# A nanobody against a Rieske domain

The starting design was a 121-residue nanobody, modelled with its three CDR loops and part of its framework lying against a Rieske domain-containing protein from Canalipalpata. All structures and binding effects described here came from computation, and none is an experimental finding.

Target sequence: MATEQWQHIGSEETLKTKPCNRLHAEDDKRYDLVLVYVRGQFYAMEAWCSHAGGPLFKGDIEDFNGRPHIQCPWHGYLFDAETGKNQLGIKQEMFPTKVENGQVYVQYRCALCTSPFPKS

Starting nanobody: QVQLQESGGGLVQPGGSLRLSCAASGRLSKDNVWSWFRQAPGKEREFVAVALSIDGLTFYADSVQGRFTVSRDDAKNTVYLQMNSLKPEDTAVYYCAIINILGSDDFTKYWGQGTQVTVSS

Numbering is sequential along each chain and follows no antibody scheme. The CDRs gathered around a target loop containing Pro73, Trp74 and His75. Nearby, binder Arg45 and Lys109 formed salt bridges with an acidic target strand, while the backbone of binder Phe47 hydrogen-bonded to that strand at Asp63. Each variant was made from the running best and compared with it.

## Around the target's Trp74 loop and acidic strand

Variant 1 carried p.Val33Thr, at a CDR1 position that rested against target His75. The calculation strongly favored it, and it became the running best. Thr33 kept the contact, while binder Asp31 gained a hydrogen bond to target His75 and binder Ile99 reached target Trp74. Threonine has nearly valine's shape, with a hydroxyl in place of one methyl, which may suit a polar histidine neighbor better.

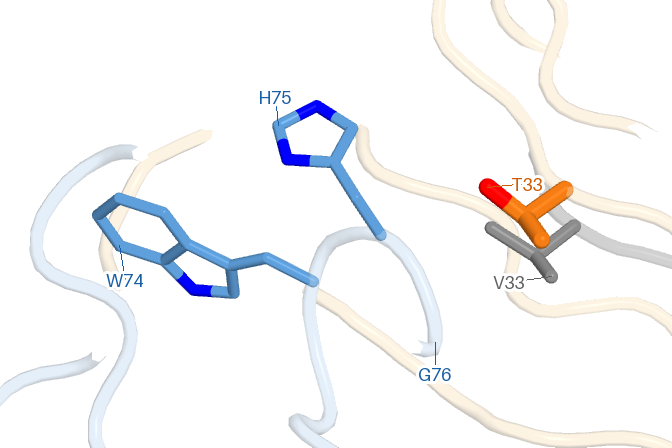
The site of p.Val33Thr near target Trp74, His75 and Gly76, with the old side chain gray, the new one orange and target residues blue. Only one of the repeated predictions is pictured each time, with dashes for its possible hydrogen bonds; the text follows the consensus of the predictions, so the two can differ.

Variant 2 combined p.Ser104Trp and p.Phe107Met in CDR3. The serine had touched target Trp74, and the phenylalanine had lain against target Pro55, Lys58, Pro73 and Trp74. Predicted binding was much weaker. Trp104 added contact with target Trp48 and a backbone hydrogen bond to Trp74, and binder Asp105 formed a salt bridge with target Lys58, which Met107 no longer touched. Losing the flat ring at 107 may have outweighed these additions, though the bulky tryptophan could also have been responsible.

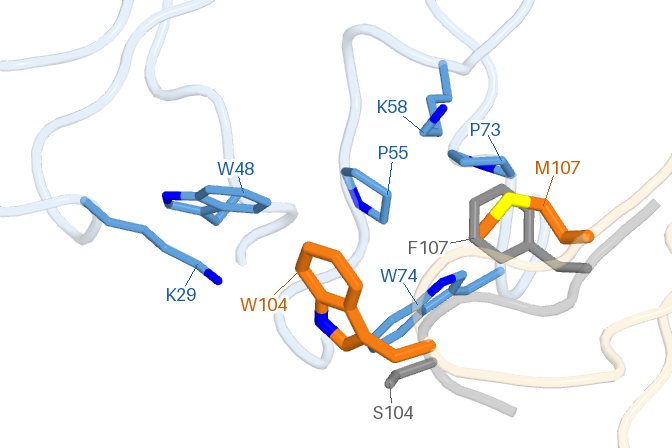
Substitutions p.Ser104Trp and p.Phe107Met with target Trp48, Pro55, Lys58, Pro73 and Trp74.

Variant 3 brought together p.Thr33Ser, p.Leu57Arg and p.Lys109Arg. Thr33 had contacted target His75, Leu57 in CDR2 had touched target Tyr77 and Leu88, and Lys109 had paired with target Asp60 and Glu62 while hydrogen-bonding to Gln71. The result was a large predicted loss. The model could not place the nanobody reliably, so no contacts singled out a cause. Retaining a positive charge at 109 was not enough to sustain this combination.

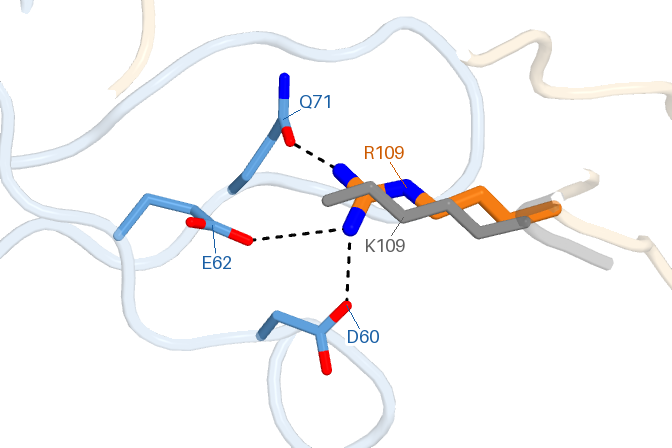
The site of p.Lys109Arg with target Asp60, Glu62 and Gln71.

In variant 4, p.Ser104Glu alone replaced the serine beside target Trp74. Predicted binding was essentially unchanged, and variant 1 remained the running best. Glu104 touched the same tryptophan and found no salt bridge, suggesting that the charge was tolerated but unused.

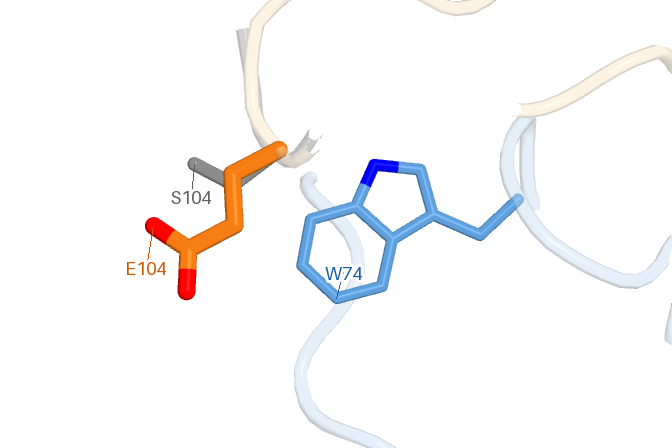
Substitution p.Ser104Glu beside target Trp74.

Variant 5 introduced p.Ile54Leu, p.Ile99Leu and p.Lys109Thr. Ile54 had leaned on target His75, Ile99 on target Pro73 and Trp74, and Lys109 had bridged target Asp60 and Glu62. It ranked far worse, and its binding arrangement was uncertain. A short, neutral threonine cannot make those salt bridges, which is one plausible cause, but the altered branching at 54 and 99 may also have mattered.

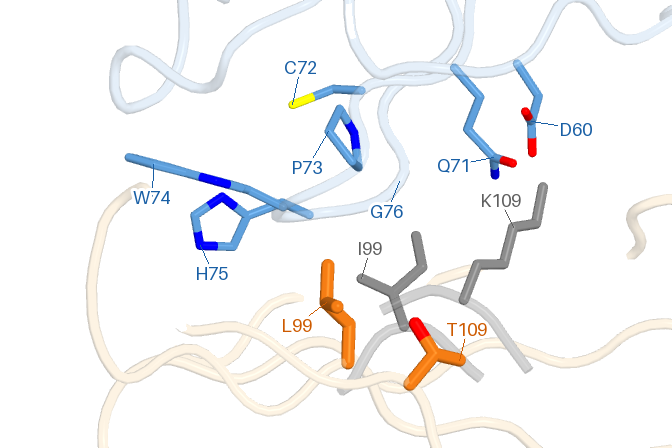
Substitutions p.Ile99Leu and p.Lys109Thr with target Asp60, Gln71, Pro73, Trp74 and His75.

## The middle and flank of CDR3

Variant 6 tested p.Leu102Tyr, where the leucine had no lasting contact with the target. The calculation disfavored it. The tyrosine made no lasting contact either, so the interface offered no explanation.

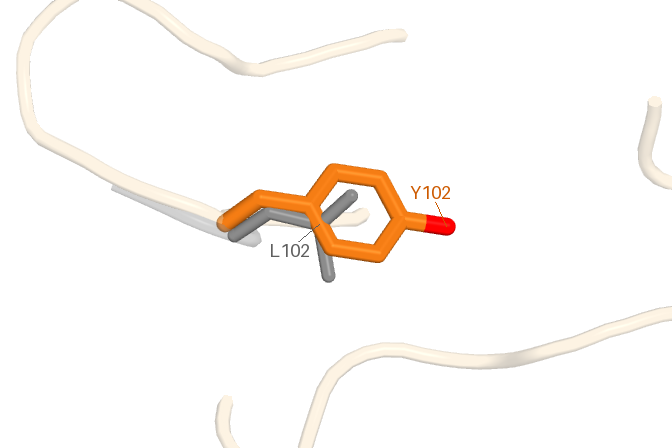
The site of p.Leu102Tyr, with no target residue near enough to show.

Variant 7 paired p.Gly103Ser with p.Ser104Glu. The glycine had stood clear of the target, and the serine had touched target Trp74. This was a predicted gain, and both substitutions entered the running best. Ser103 stayed clear, and Glu104 kept the tryptophan contact. Because the glutamate alone had been neutral, Ser103 seemed to matter, by itself or with its neighbor, perhaps by making the loop less flexible.

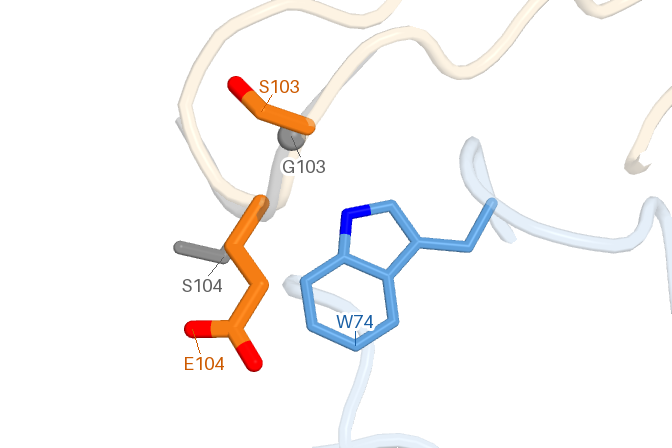
Substitutions p.Gly103Ser and p.Ser104Glu near target Trp74.

Variant 8 joined p.Leu102Tyr, at a position without target contacts, to p.Phe107Tyr, where the ring had met target Pro55, Lys58, Pro73 and Trp74. The pair was expected to hurt binding. Tyr102 again made no lasting contact, and Tyr107 kept only Pro73 and Trp74. Its added hydroxyl may have fitted poorly, but Tyr102 had already caused a predicted loss alone, leaving the cause unresolved.

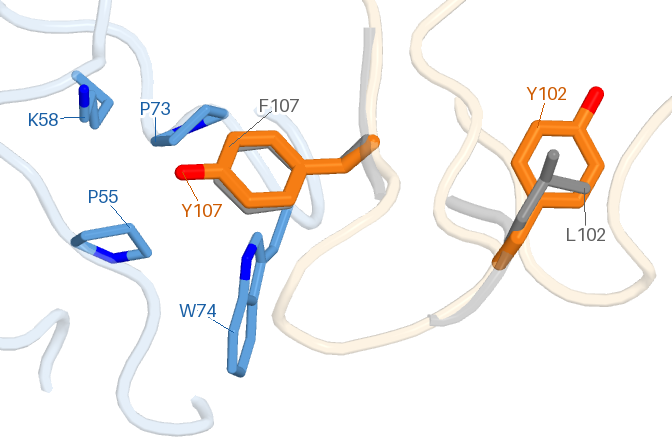
Substitutions p.Leu102Tyr and p.Phe107Tyr with target Pro55, Lys58, Pro73 and Trp74.

## Where the CDRs meet target His75 and Tyr77

Variant 9 carried p.Thr33Ile. In the running best, Thr33 both touched target His75 and hydrogen-bonded to its backbone. Predicted binding became far weaker. Ile33 spread over target Trp74, His75 and Gly76, and binder Leu52 reached His75. However, binder Asp31 lost its hydrogen bond to that histidine, binder Ile99 left target Trp74, and binder Phe59 left target Phe64. The larger, nonpolar side chain probably crowded the site and displaced useful contacts.

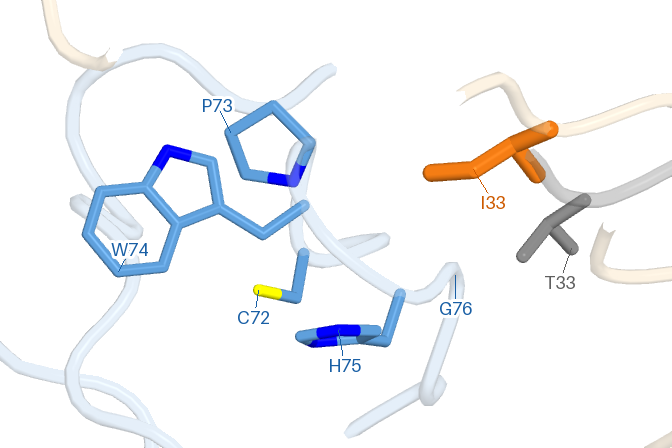
Substitution p.Thr33Ile against the target loop from Cys72 to Gly76.

Variant 10 shortened two side chains through p.Leu52Gly and p.Ile101Val. Leu52 in CDR2 had rested on target Tyr77, and Ile101 in CDR3 on target Trp74 and His75. It ranked better and became the running best. Gly52 had no persistent contact, Val101 kept only Trp74, and binder Thr33 lost its hydrogen bond to the target backbone. These lost contacts did not explain the gain, although relief of crowding at either position was possible.

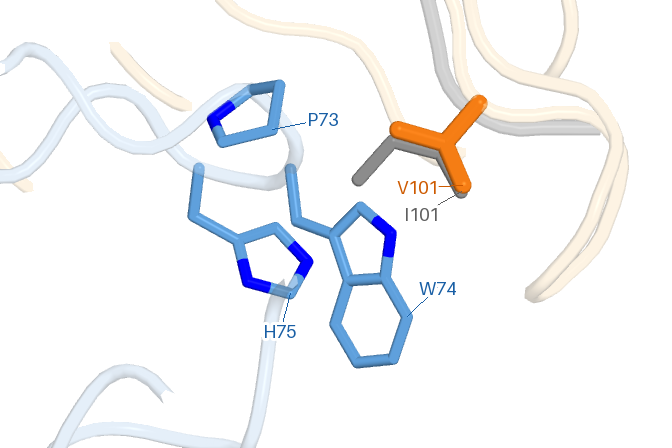
The site of p.Ile101Val with target Pro73, Trp74 and His75.

Variant 11 comprised p.Ile54Gln, p.Ile99Val and p.Phe107Leu. Ile54 had touched target His75, Ile99 target Pro73 and Trp74, and Phe107 those two plus Pro55 and Lys58. A predicted loss followed. Gln54 drifted from the target, Val99 kept only Pro73, and Leu107 kept only Lys58 and Pro73. Binder Asp31 and Lys109 lost their hydrogen bonds to target His75 and Gln71, although binder Thr33 gained one to the Trp74 backbone. Thinner hydrophobic cover over the target loop was a likely reason, with no single substitution isolated.

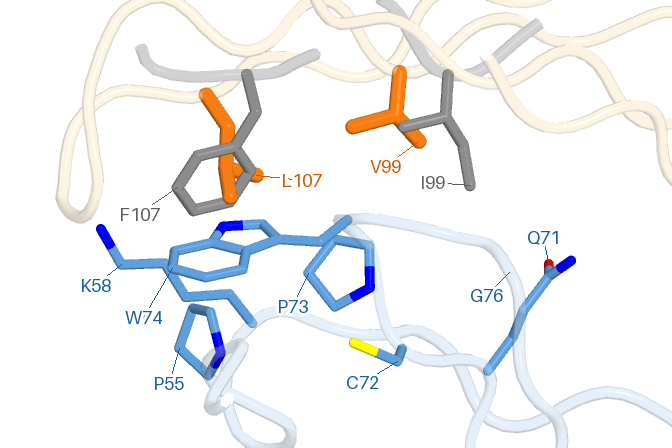
Substitutions p.Ile99Val and p.Phe107Leu with target Pro55, Lys58, Pro73 and Trp74.

## The rim and center of the interface

Variant 12 made p.Lys30Ser in CDR1 and p.Thr108Ser in CDR3, where neither residue had engaged the target. It ranked about level with the running best and was not kept. Neither serine engaged the target, consistent with tolerant positions outside the contact surface.

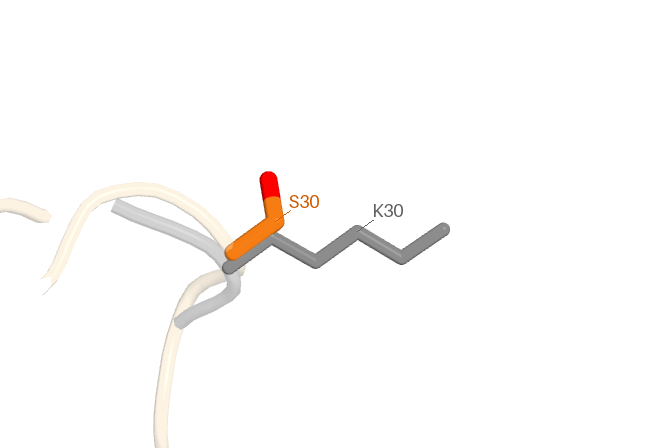
The site of p.Lys30Ser, with no target residue within drawing range.

Variant 13 coupled p.Phe107Tyr with p.Lys109Gln. Phe107 had occupied its patch by target Pro73 and Trp74, while Lys109 had bonded to target Asp60, Glu62 and Gln71. The calculation strongly disfavored the pair and gave no dependable placement. Glutamine can hydrogen-bond but has no charge to offer the acidic strand. Since variant 8 had stayed docked with Tyr107, suspicion fell on losing the lysine, though the backgrounds differed.

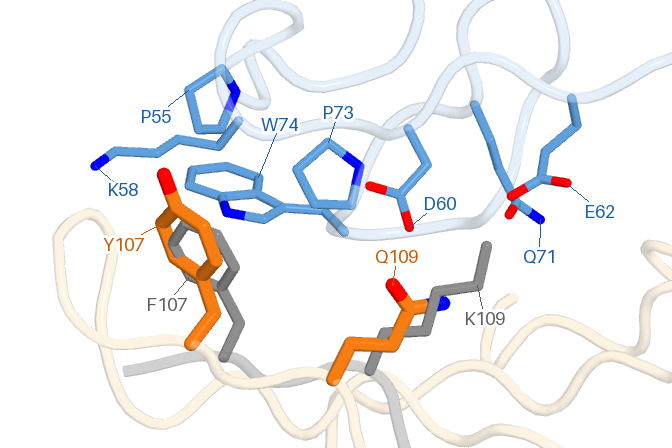
Substitutions p.Phe107Tyr and p.Lys109Gln with target Lys58, Asp60, Glu62, Gln71, Pro73 and Trp74.

Variant 14 combined p.Thr33Val and p.Leu57Gln, replacing residues that lay against target His75 and Tyr77, respectively. Predicted binding was weaker. Val33 still touched His75, while Gln57 left Tyr77 and only grazed target Leu88. The result agreed with the earlier preference for threonine at 33, but losing leucine's hydrophobic contact could have contributed.

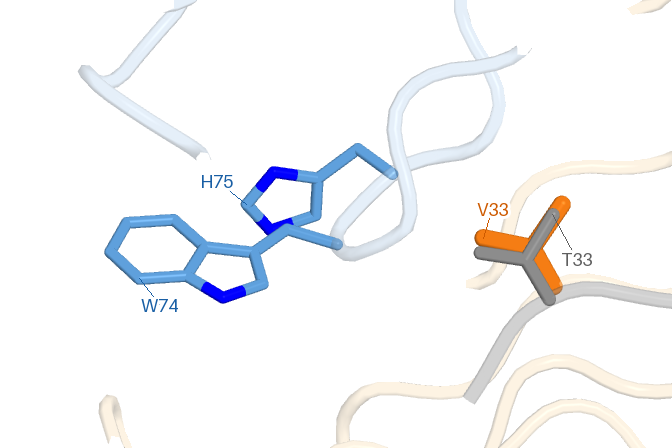
Substitution p.Thr33Val beside target Trp74 and His75.

Variant 15 carried p.Ser35Asp and p.Phe107Tyr. Ser35 in CDR1 had hydrogen-bonded to target Gln71, and Phe107 had covered target Pro55, Lys58, Pro73 and Trp74. The pair was expected to hurt greatly, and the model settled on no trustworthy complex. Aspartate may have put an unwelcome negative charge near the acidic strand, although the tyrosine's share was unknown.

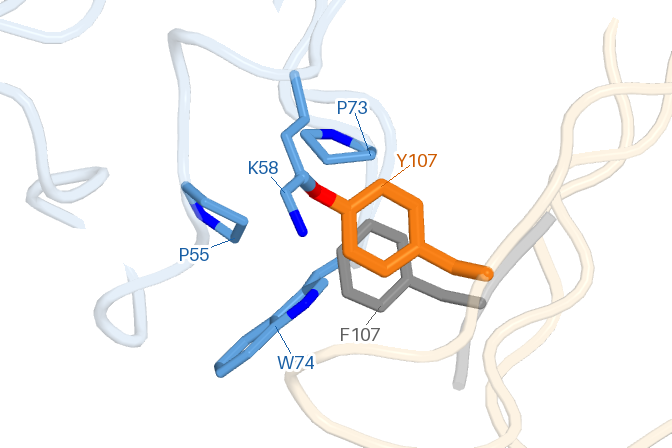
The site of p.Phe107Tyr with target Pro55, Lys58, Pro73 and Trp74.

Variant 16 introduced p.Lys30Ser, p.Asn100Val and p.Leu102Tyr, at positions that all lacked stable target contacts. The calculation favored it, and it became the running best. None of the new residues gained such a contact, so any effect was probably indirect, perhaps through CDR3 shape. Ser30 had appeared in a neutral pair and Tyr102 had been disfavored in earlier backgrounds, which made Val100 a candidate, but it was never tested alone.

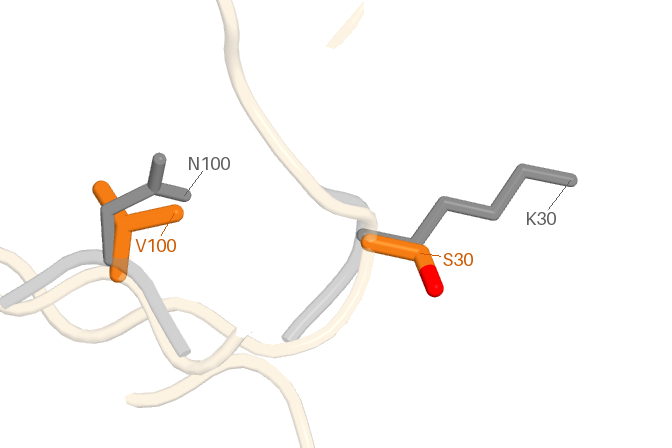
The sites of p.Lys30Ser and p.Asn100Val, with no target residue close enough to appear.

## The whole interface

Variant 16 was the best design overall, with a confidently modelled interface and far stronger predicted binding than the start. It carried p.Lys30Ser, p.Val33Thr, p.Leu52Gly, p.Asn100Val, p.Ile101Val, p.Leu102Tyr, p.Gly103Ser and p.Ser104Glu.

Final nanobody: QVQLQESGGGLVQPGGSLRLSCAASGRLSSDNTWSWFRQAPGKEREFVAVAGSIDGLTFYADSVQGRFTVSRDDAKNTVYLQMNSLKPEDTAVYYCAIIVVYSEDDFTKYWGQGTQVTVSS

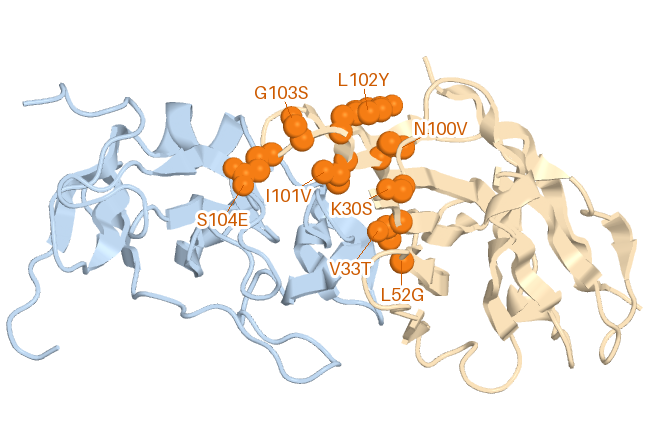
The final complex, with the target pale blue, the binder pale orange and side chains that differ from the start as orange spheres.

The predictions favored threonine at binder position 33, small and polar beside target His75, with binder Asp31 hydrogen-bonding to that histidine. Around it they favored hydrophobic cover: binder Ile54 on target His75, Leu57 on target Tyr77, Ile99 and Val101 on target Trp74, and Phe107 across target Pro55, Lys58, Pro73 and Trp74. Binder Lys109 supplied positive charge to target Asp60 and Glu62, and neutral binder Ser35 hydrogen-bonded to target Gln71. Framework residues Phe37, Arg45, Phe47 and Asp62 held the target's stretch from Glu62 to Asn65, but were never varied.

The calculations argued most directly against a larger, nonpolar residue at binder position 33. Every variant that replaced Phe107 or Lys109, or put an acid at 35, also ranked worse, though always with other substitutions present. Added contacts were no guarantee of a predicted gain, and the favored combinations included a shortened side chain at 52 and changes to CDR3 residues that made no steady contact with the target.